# A minibinder for an acetyltransferase domain, mutant by mutant

The target is the N-acetyltransferase domain of the mitochondrial amino-acid acetyltransferase from Eremothecium gossypii.

Target sequence: AGSAQLPAHKRVNLTKLKGIIEHSFDRNLDMSHYLKRINGKIASIIVIGDYEGIAILTYEGPEKRPFAYLDKFAVLPHLRGSLCISDVIFNLMFKKFGDELVWRSRRENVVNNWYFQRSVGVLDLSIDIGHGPKKDNIFKLFYYGGKKGTQFYDFDRLREYITYVRD

Starting minibinder: GYIVEYKGVRFTVREENQIPISPPTLLAAMFIGRNPEEERELFRRMMKRYSKQDLRDALEIAREDGILSEETIRELERELEAQ

Folding the sequences together gives this model.
């Protein structure tokens, strides 16, 4: 009986996961280092079909009150035009993590309008939160909260989002 | 997994919730991107530090995920069991 610690049918395929991430971001991913960095804080790994789309969600922020963060979101390039896989992934994420979900994207990303339409709060991660601006930061932060985004009006919580995901 | 239907199209969905990544999975990931000589050298270092059962499990994951060839896996299993 005693084989792998995780049943094979529940475990993500490491080669396929690396593949869709690298194909979508057009750069190499050191899978071993990546897994070690997110180990212990994985909230969910969502896989659509035969790795046509994926999402990796982690818990970030202070240990006492972490928030859900979309760390990796990838859809095969030839499937992005339909937006169906992206919609399925976001619908699933909002259903499970919609109380408080944060993600980021490069300021110039063409997908940002699509993200904006699905968010209840957006800010530029270069903003000054009391220690001067981070002018070299190239990301926007997006927020979704099903309780009308009450956390997005909590300045202390907003500062926590920026602090933990600006890096 | 389960099925989600969206706009008339069916999608198979799998979710792996907040599960700590097992040590054998982390070990298997270390082989990704290496040539056969590097794989062998790495495994021999692993044999000095990790249990036989963790290494057996890592080789099985490497087989399942296509990280190592069947030929390499059989070679490494023989070395492991000869210890």
């Amino acid at each position: 009986a005693g084989s792998a610690q995780l049943p094979a049918h529940k475990r993500v395929n490491l080669t396929k996961l690396k593949g869709i991430i690298e194909h979508s971001f057009d750069r190499n991913l050191d899978m071993s280092h990546y897994l070690k960095r997110i180990n212990g804080k994985i909230a969910s790994i969502i896989v659509i079909g035969d790795y046509e789309g994926i999402a990796i969600l982690t818990y970030e922020g202070p240990e006492k009150r972490p928030f859900a963060y979309l760390d990796k979101f990838a859809v095969l390039p030839h499937l992005r035009g339909s937006l169906c896989i992206s919609d399925v992934i976001f619908n699933l994420m909002f259903k499970k993590f919609g109380d408080e979900l944060v993600w980021r994207s490069r300021r110039e990303n063409v997908v940002n309008n699509w993200y904006f339409q699905r968010s209840v709060g957006v800010l530029d991660l270069s903003i000054d939160i009391g220690h001067g601006p981070k002018k070299d930061n190239i990301f926007k932060l997006f927020y979704y909260g099903g309780k009308k985004g009450t956390q997005f009006y909590d300045f202390d919580r907003l500062r926590e989002y920026i602090t933990y995901v600006r890096d | 997994g389960y099925i989600v239907e969206y706009k008339g199209v069916r999608f198979t969905v799998r979710e792996e919730n907040q599960i700590p990544i097992s040590p054998p999975t982390l070990l298997a990931a270390m082989f990704i991107g290496r040539n056969p000589e590097e794989e062998r050298e790495l495994f021999r270092r692993m044999m000095k530090r990790y249990s036989k059962q963790d290494l057996r499990d890592a080789l099985e994951i490497a087989r399942e995920d296509g990280i190592l060839s069947e030929e390499t896996i059989r070679e490494l299993e023989r070395e492991l069991e000869a210890q």

All structures and binding outcomes here are computed predictions, not lab measurements.

## The binder's strands and the adjoining loop

The first mutant changes binder Val4 to Arg and Gln18 to Arg. Val4, on the first strand, grazes target Val88 and Leu92, while Gln18, in a loop, brushes target Ile42.

Introducing these arginines sharply lowers predicted affinity, so the starting design remains the parent, meaning the best design so far. The mutant has no reliable placement on the target, leaving no contacts to explain the loss.

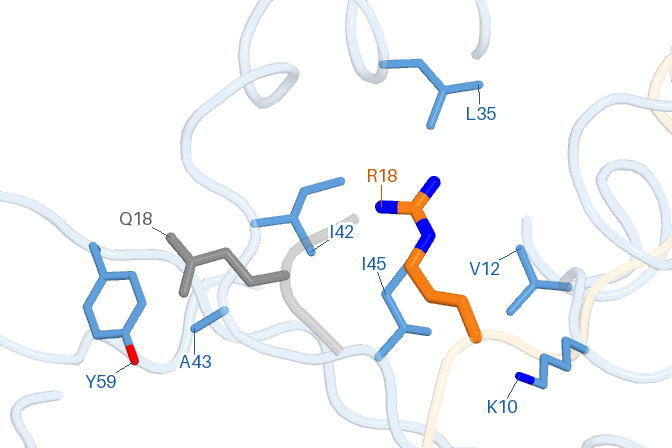
Binder Gln18 to Arg, overlaid on the parent's pose near target Val12, Ile42 and Ile45, with the old side chain gray, the new one orange and target residues blue. Throughout, dashed lines are the polar contacts of just the one model drawn; a bond that most other predictions lack is treated as absent in the text.

In the same binder loop, Ile19 goes to Glu and Ile21 to Leu. Ile19 only skims target Ile42. Ile21 rests against target Leu35, Asn39 and Ile42, and its backbone hydrogen-bonds to Asn39.

The predicted effect on target engagement is a large improvement, and this mutant becomes the parent. Glu19 lies along target Gly40, Lys41 and Ile42, hydrogen-bonding to the backbone there, while Leu21 keeps the isoleucine's partners. Either the added bonds or a better-fitting branched side chain could be responsible.

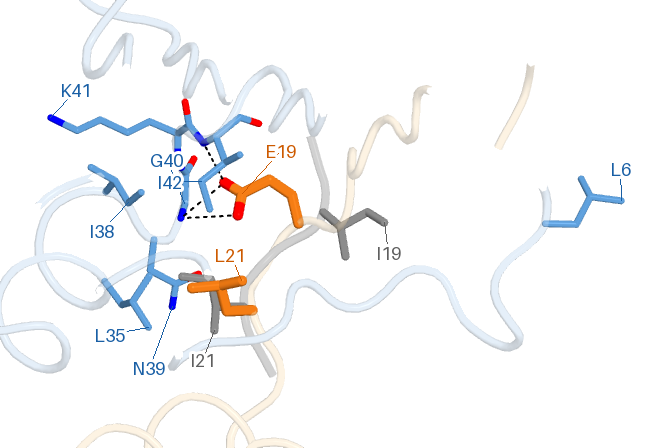
Binder Ile19 to Glu and Ile21 to Leu, beside target Leu35 and Asn39 through Ile42.

Next, binder Glu15 changes to Leu and Ile61 to Val. Glu15, on the second strand, forms a salt bridge with target Lys96. Ile61, on the third helix, leans on target Arg11.

For this pair, the computed verdict is strongly unfavorable, and both are dropped. Leu15 touches target Ile46 and Lys96 but cannot pair with the lysine's charge, and the shorter Val61 loses steady contact with the target. Either loss could account for the decline.

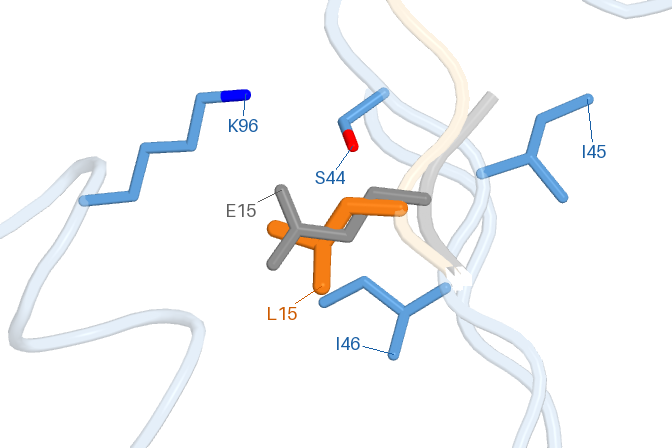
Binder Glu15 to Leu, with target Ile46 and Lys96.

Binder Phe11 to Arg comes with Leu21 to Met. Phe11, on the second strand, covers a hydrophobic patch of target Ile48, Cys84, Ile85 and Val88. Leu21 sits against target Leu35, Asn39 and Ile42.

Predicted binding is far worse than the parent's, so neither change stays. Met21 keeps the leucine's contacts, whereas Arg11 retains only target Ile48 and Ile85. A charge on that greasy patch is the likelier culprit, though the methionine may contribute.

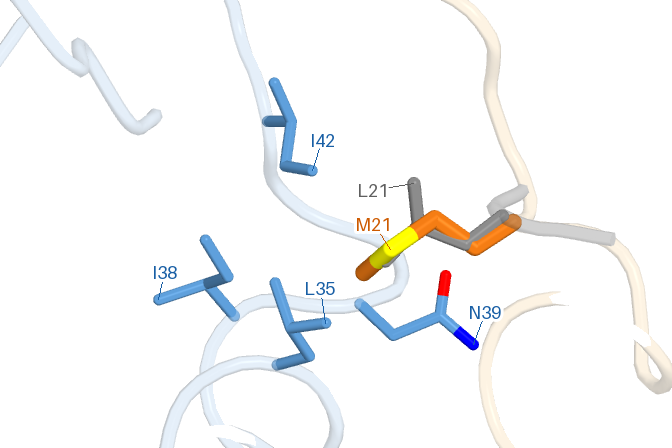
Binder Leu21 to Met, with target Leu35, Asn39 and Ile42.

## Around target Arg11 and Leu14

This mutant takes binder Glu16 to Tyr and Ile32 to Phe. Glu16, on the second strand, lies against target Lys10, Arg11 and Val12 and hydrogen-bonds to the backbones of Arg11 and Ile45. Ile32, in a loop, touches target Lys18 and Met31.

Introducing the two rings raises predicted affinity, making this the new parent. Tyr16 loses the bond to target Arg11 but keeps the backbone pairing and adds packing against Ile45 and Val47. Phe32 extends its reach to target Leu14 and Thr15. Both plausibly help by covering more nonpolar surface, though their shares cannot be separated.

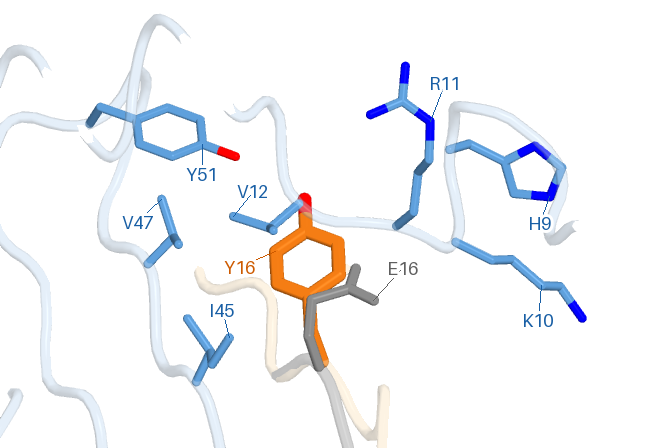
Binder Glu16 to Tyr, among target Lys10, Arg11, Val12, Ile45 and Val47.

On the binder's third helix, Ile61 goes to Ser and Asp65 to Glu. Ile61 contacts target Arg11. Asp65 forms a salt bridge with that arginine and hydrogen bonds with target Asn13, Thr15 and the Leu14 backbone.

Modelled target engagement is greatly reduced, and the parent stands. No trustworthy complex emerges, so the cause is uncertain. Glutamate keeps the charge but may be too long for the aspartate's network, and serine gives up nonpolar bulk.

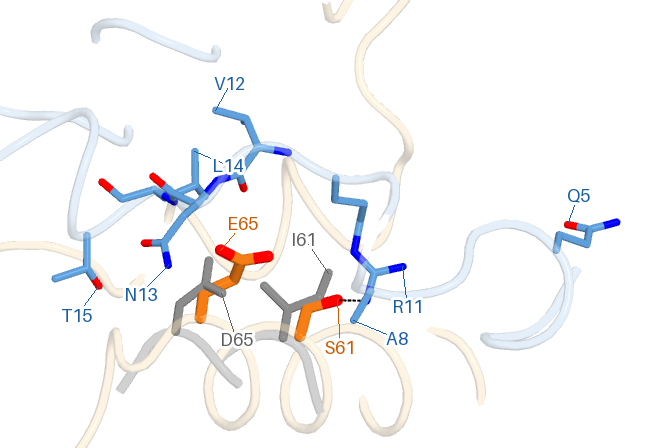
Binder Ile61 to Ser and Asp65 to Glu, near target Arg11, Asn13, Leu14 and Thr15.

## The target's helices and its Gly40 loop

Binder Tyr6 changes to Arg, and Pro20 to Gln. Tyr6, on the first strand, lies over target Cys84, Asp87 and Val88, hydrogen-bonding to Asp87. Pro20, in a loop, lightly touches target Ser3 and Asn39.

Here the predicted verdict is neutral, and the parent is kept. Arg6 forms a salt bridge with target Asp87, and Gln20 reaches target Arg11 and the Val12 backbone. Binder Gln18 meanwhile leaves target Arg11, and binder Glu19 leaves target Gly40, so gains and losses may cancel.

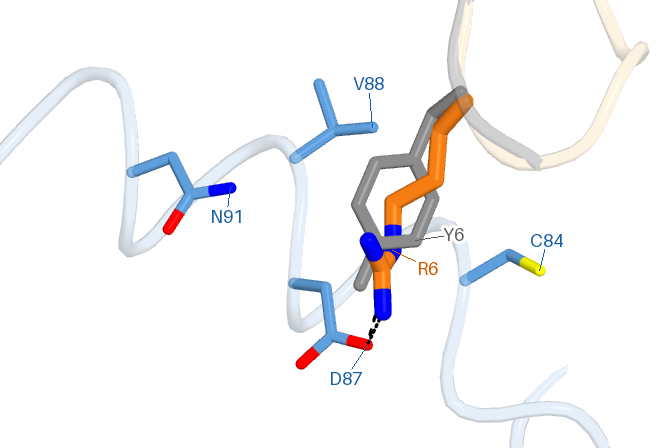
Binder Tyr6 to Arg, with target Cys84, Asp87 and Val88.

The next changes are binder Ala29 to His and Phe32 to Tyr. Ala29, on the first helix, sits against target Ser32, while Phe32 meets target Leu14, Thr15, Lys18 and Met31.

Binding is expected to be much worse than the parent's, and both are discarded. The mutant cannot be placed with confidence. Histidine may crowd a spot suited to alanine, or the tyrosine hydroxyl may be buried without a partner, but both ideas are conjecture.

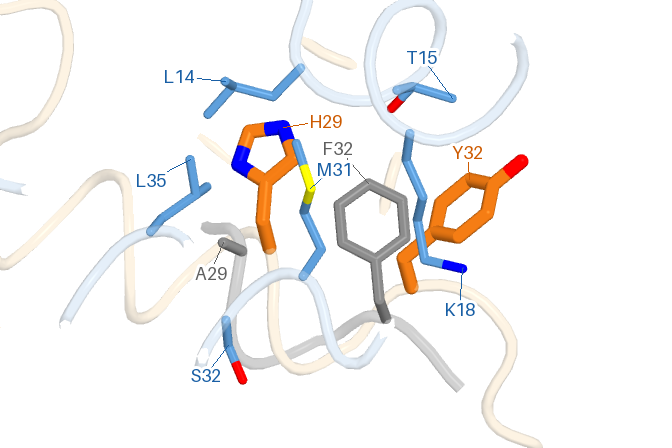
Binder Ala29 to His and Phe32 to Tyr, near target Leu14, Lys18, Met31 and Ser32.

Now binder Glu19 and Met30 both go to Gly. Glu19 hydrogen-bonds to the backbone of target Gly40, Lys41 and Ile42. Met30, on the first helix, only grazes target Ser32 and Lys36.

Introducing the glycines leaves predicted affinity about the same, and the parent stays. Gly19 has no lasting target contact, and Gly30 still brushes target Ser32. The glutamate's bonds therefore seem dispensable, hinting that binder Leu21 mattered more in the earlier gain.

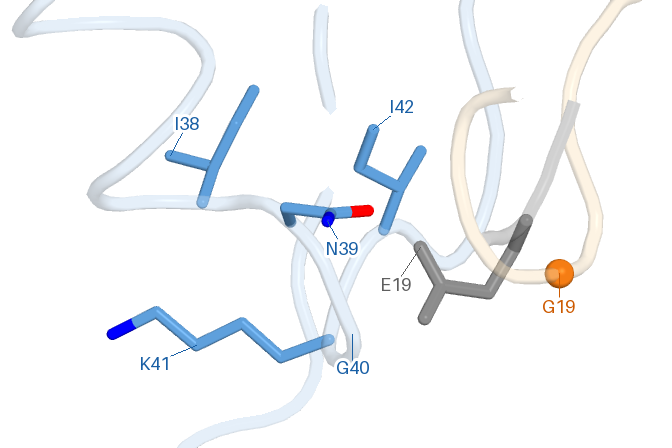
Binder Glu19 to Gly, beside target Gly40, Lys41 and Ile42.

## Along the strand pairing

Binder Glu15 to Asp is combined with Glu64 to Leu. Both glutamates form salt bridges, Glu15 with target Lys96 and Glu64, on the third helix, with target Arg11.

Computed engagement is comparable to that of the parent, which carries on. Asp15 keeps its bridge and adds a hydrogen bond to target Ser44, while Leu64 merely skims target Asn13. The lost bridge may be expendable because binder Asp65 still pairs with target Arg11.

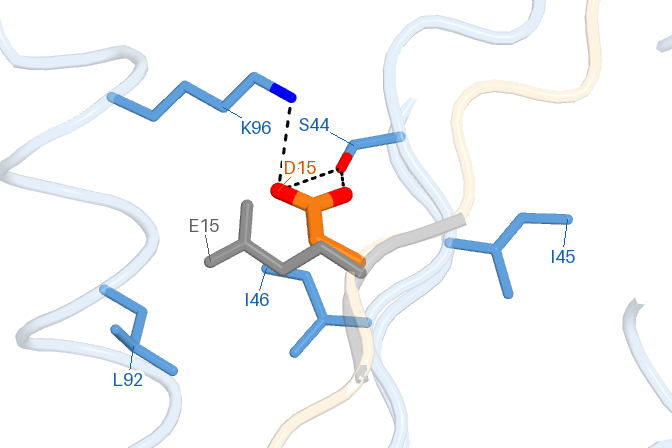
Binder Glu15 to Asp, with target Ser44 and Lys96.

Another mutant changes binder Tyr16 to Met and Pro24 to Thr. Tyr16 spans target Lys10, Arg11, Val12, Ile45 and Val47. Pro24, on the first helix, just reaches target Gln5.

The modelled verdict is strongly unfavorable, so neither is adopted. With no dependable structure, the reason stays open. Flexible methionine may replace a broad ring poorly, or the proline may help shape the start of its helix.

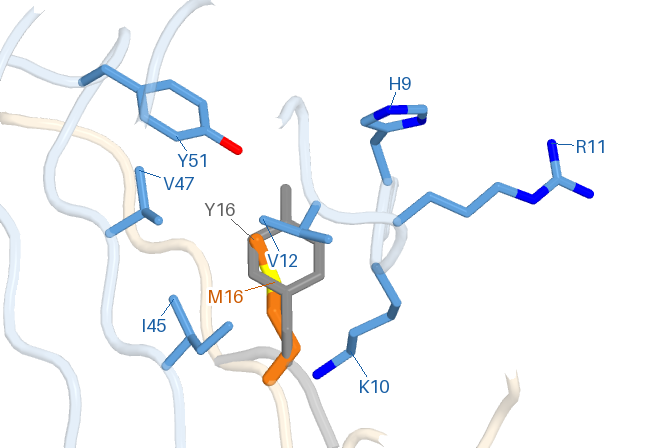
Binder Tyr16 to Met, near target Lys10, Arg11, Ile45 and Val47.

## The binder's loops and flanking contacts

In the binder's loops, Glu19 goes to Met and Phe32 to Trp. Glu19 bonds to the target backbone from Gly40 to Ile42, and Phe32 nestles among target Leu14, Thr15, Lys18 and Met31.

Predicted binding falls far below the parent's, and the mutant is set aside. Met19 hardly reaches target Ile42. Trp32 keeps the phenylalanine's partners, but binder Ile67 loses target Leu14, suggesting that the larger ring disturbs nearby packing.

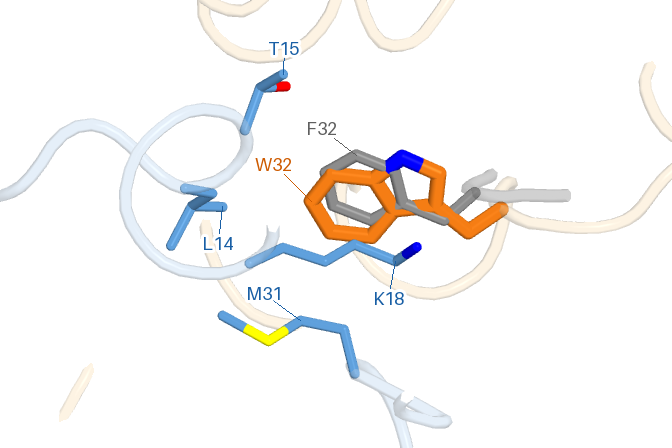
Binder Phe32 to Trp, with target Leu14, Thr15, Lys18 and Met31.

Binder Glu19 to Met appears again, now with Phe11 to Tyr. In the parent, Glu19 holds the target's Gly40 loop, and Phe11 covers target Ile48, Ile85 and Val88.

Introducing this pair roughly preserves predicted affinity, and the parent is unchanged. Tyr11 covers the same patch, and Met19 rests on target Lys41 and Ile42. Since methionine is tolerated here, Trp32 probably caused the previous mutant's decline.

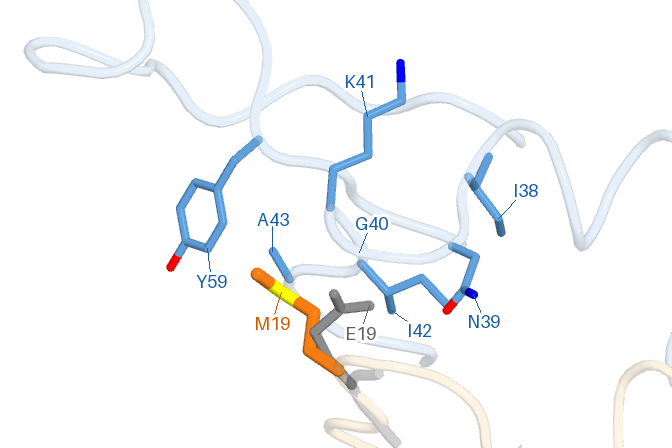
Binder Glu19 to Met, beside target Gly40, Lys41 and Ile42.

On the binder's first strand, Tyr2 changes to Leu and Tyr6 to Arg. Tyr2 touches target Leu92, and Tyr6 meets target Cys84, Asp87 and Val88.

There is little effect on predicted engagement, so the parent keeps its tyrosines. Leu2 makes no steady target contact, while Arg6 retains the tyrosine's neighbours and again bridges to target Asp87. Neither ring appears essential.

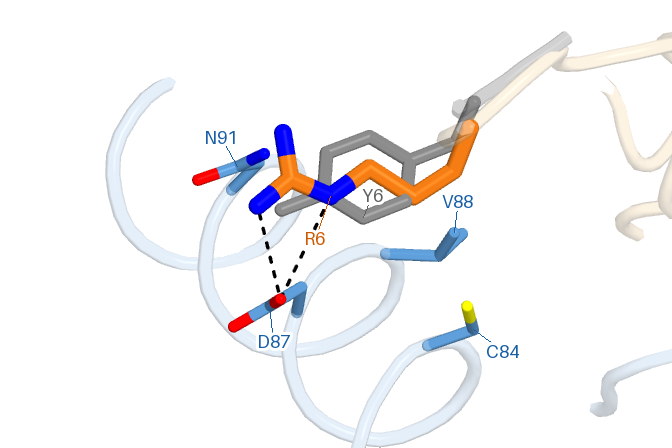
Binder Tyr6 to Arg, facing target Cys84, Asp87, Val88 and Asn91.

Binder Gln18 to Arg is paired with Asp65 to Lys. Gln18 now touches target Arg11 and hydrogen-bonds to the Val12 backbone. Asp65 ties together target Arg11, Asn13, Leu14 and Thr15.

The predicted verdict is strongly unfavorable, and the parent is retained. No reliable arrangement is found, but both changes add positive charge where the parent meets target Arg11, making repulsion a reasonable guess.

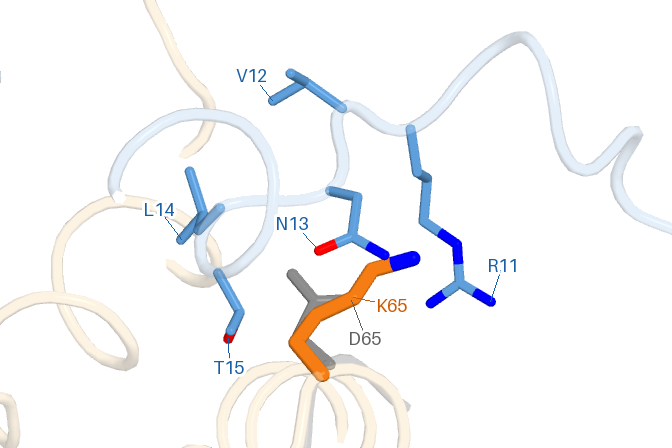
Binder Asp65 to Lys, near target Arg11, Asn13, Leu14 and Thr15.

## What this target wants

The best design carries Glu16 to Tyr, Ile19 to Glu, Ile21 to Leu and Ile32 to Phe. Its interface is confidently modelled, and its predicted binding is far better than the starting design's.

Final sequence: GYIVEYKGVRFTVREYNQEPLSPPTLLAAMFFGRNPEEERELFRRMMKRYSKQDLRDALEIAREDGILSEETIRELERELEAQ

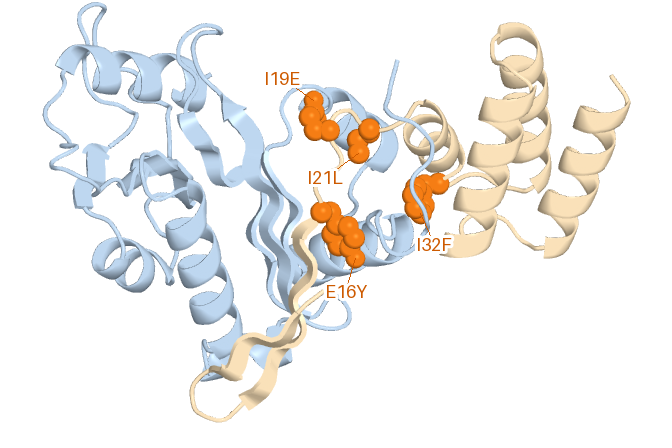
The final complex, with the target pale blue, the binder pale orange and the changed side chains as orange spheres.

The predictions favor a binder whose second strand pairs with the backbone of target Ile45, Val47 and Gly49, supported by well-sized hydrophobic side chains. Because changes came in pairs, individual preferences are inferences. On the binder, they point to Phe or Tyr at 11 over target Ile48 and Val88, Tyr at 16 against target Ile45 and Val47, Leu at 21 beside target Leu35, and Phe at 32 between target Leu14 and Met31.

They also favor acids facing the target's positive charges: Glu or Asp at binder position 15 for Lys96, and Asp at 65 for Arg11 and its neighbours. Binder positions 2, 6, 19, 20, 30 and 64 look more forgiving.

The changes to avoid, on these predictions, are positive charge at binder positions 4, 11, 18 and 65, a smaller side chain at 61, and extra bulk at 29 or beyond phenylalanine at 32.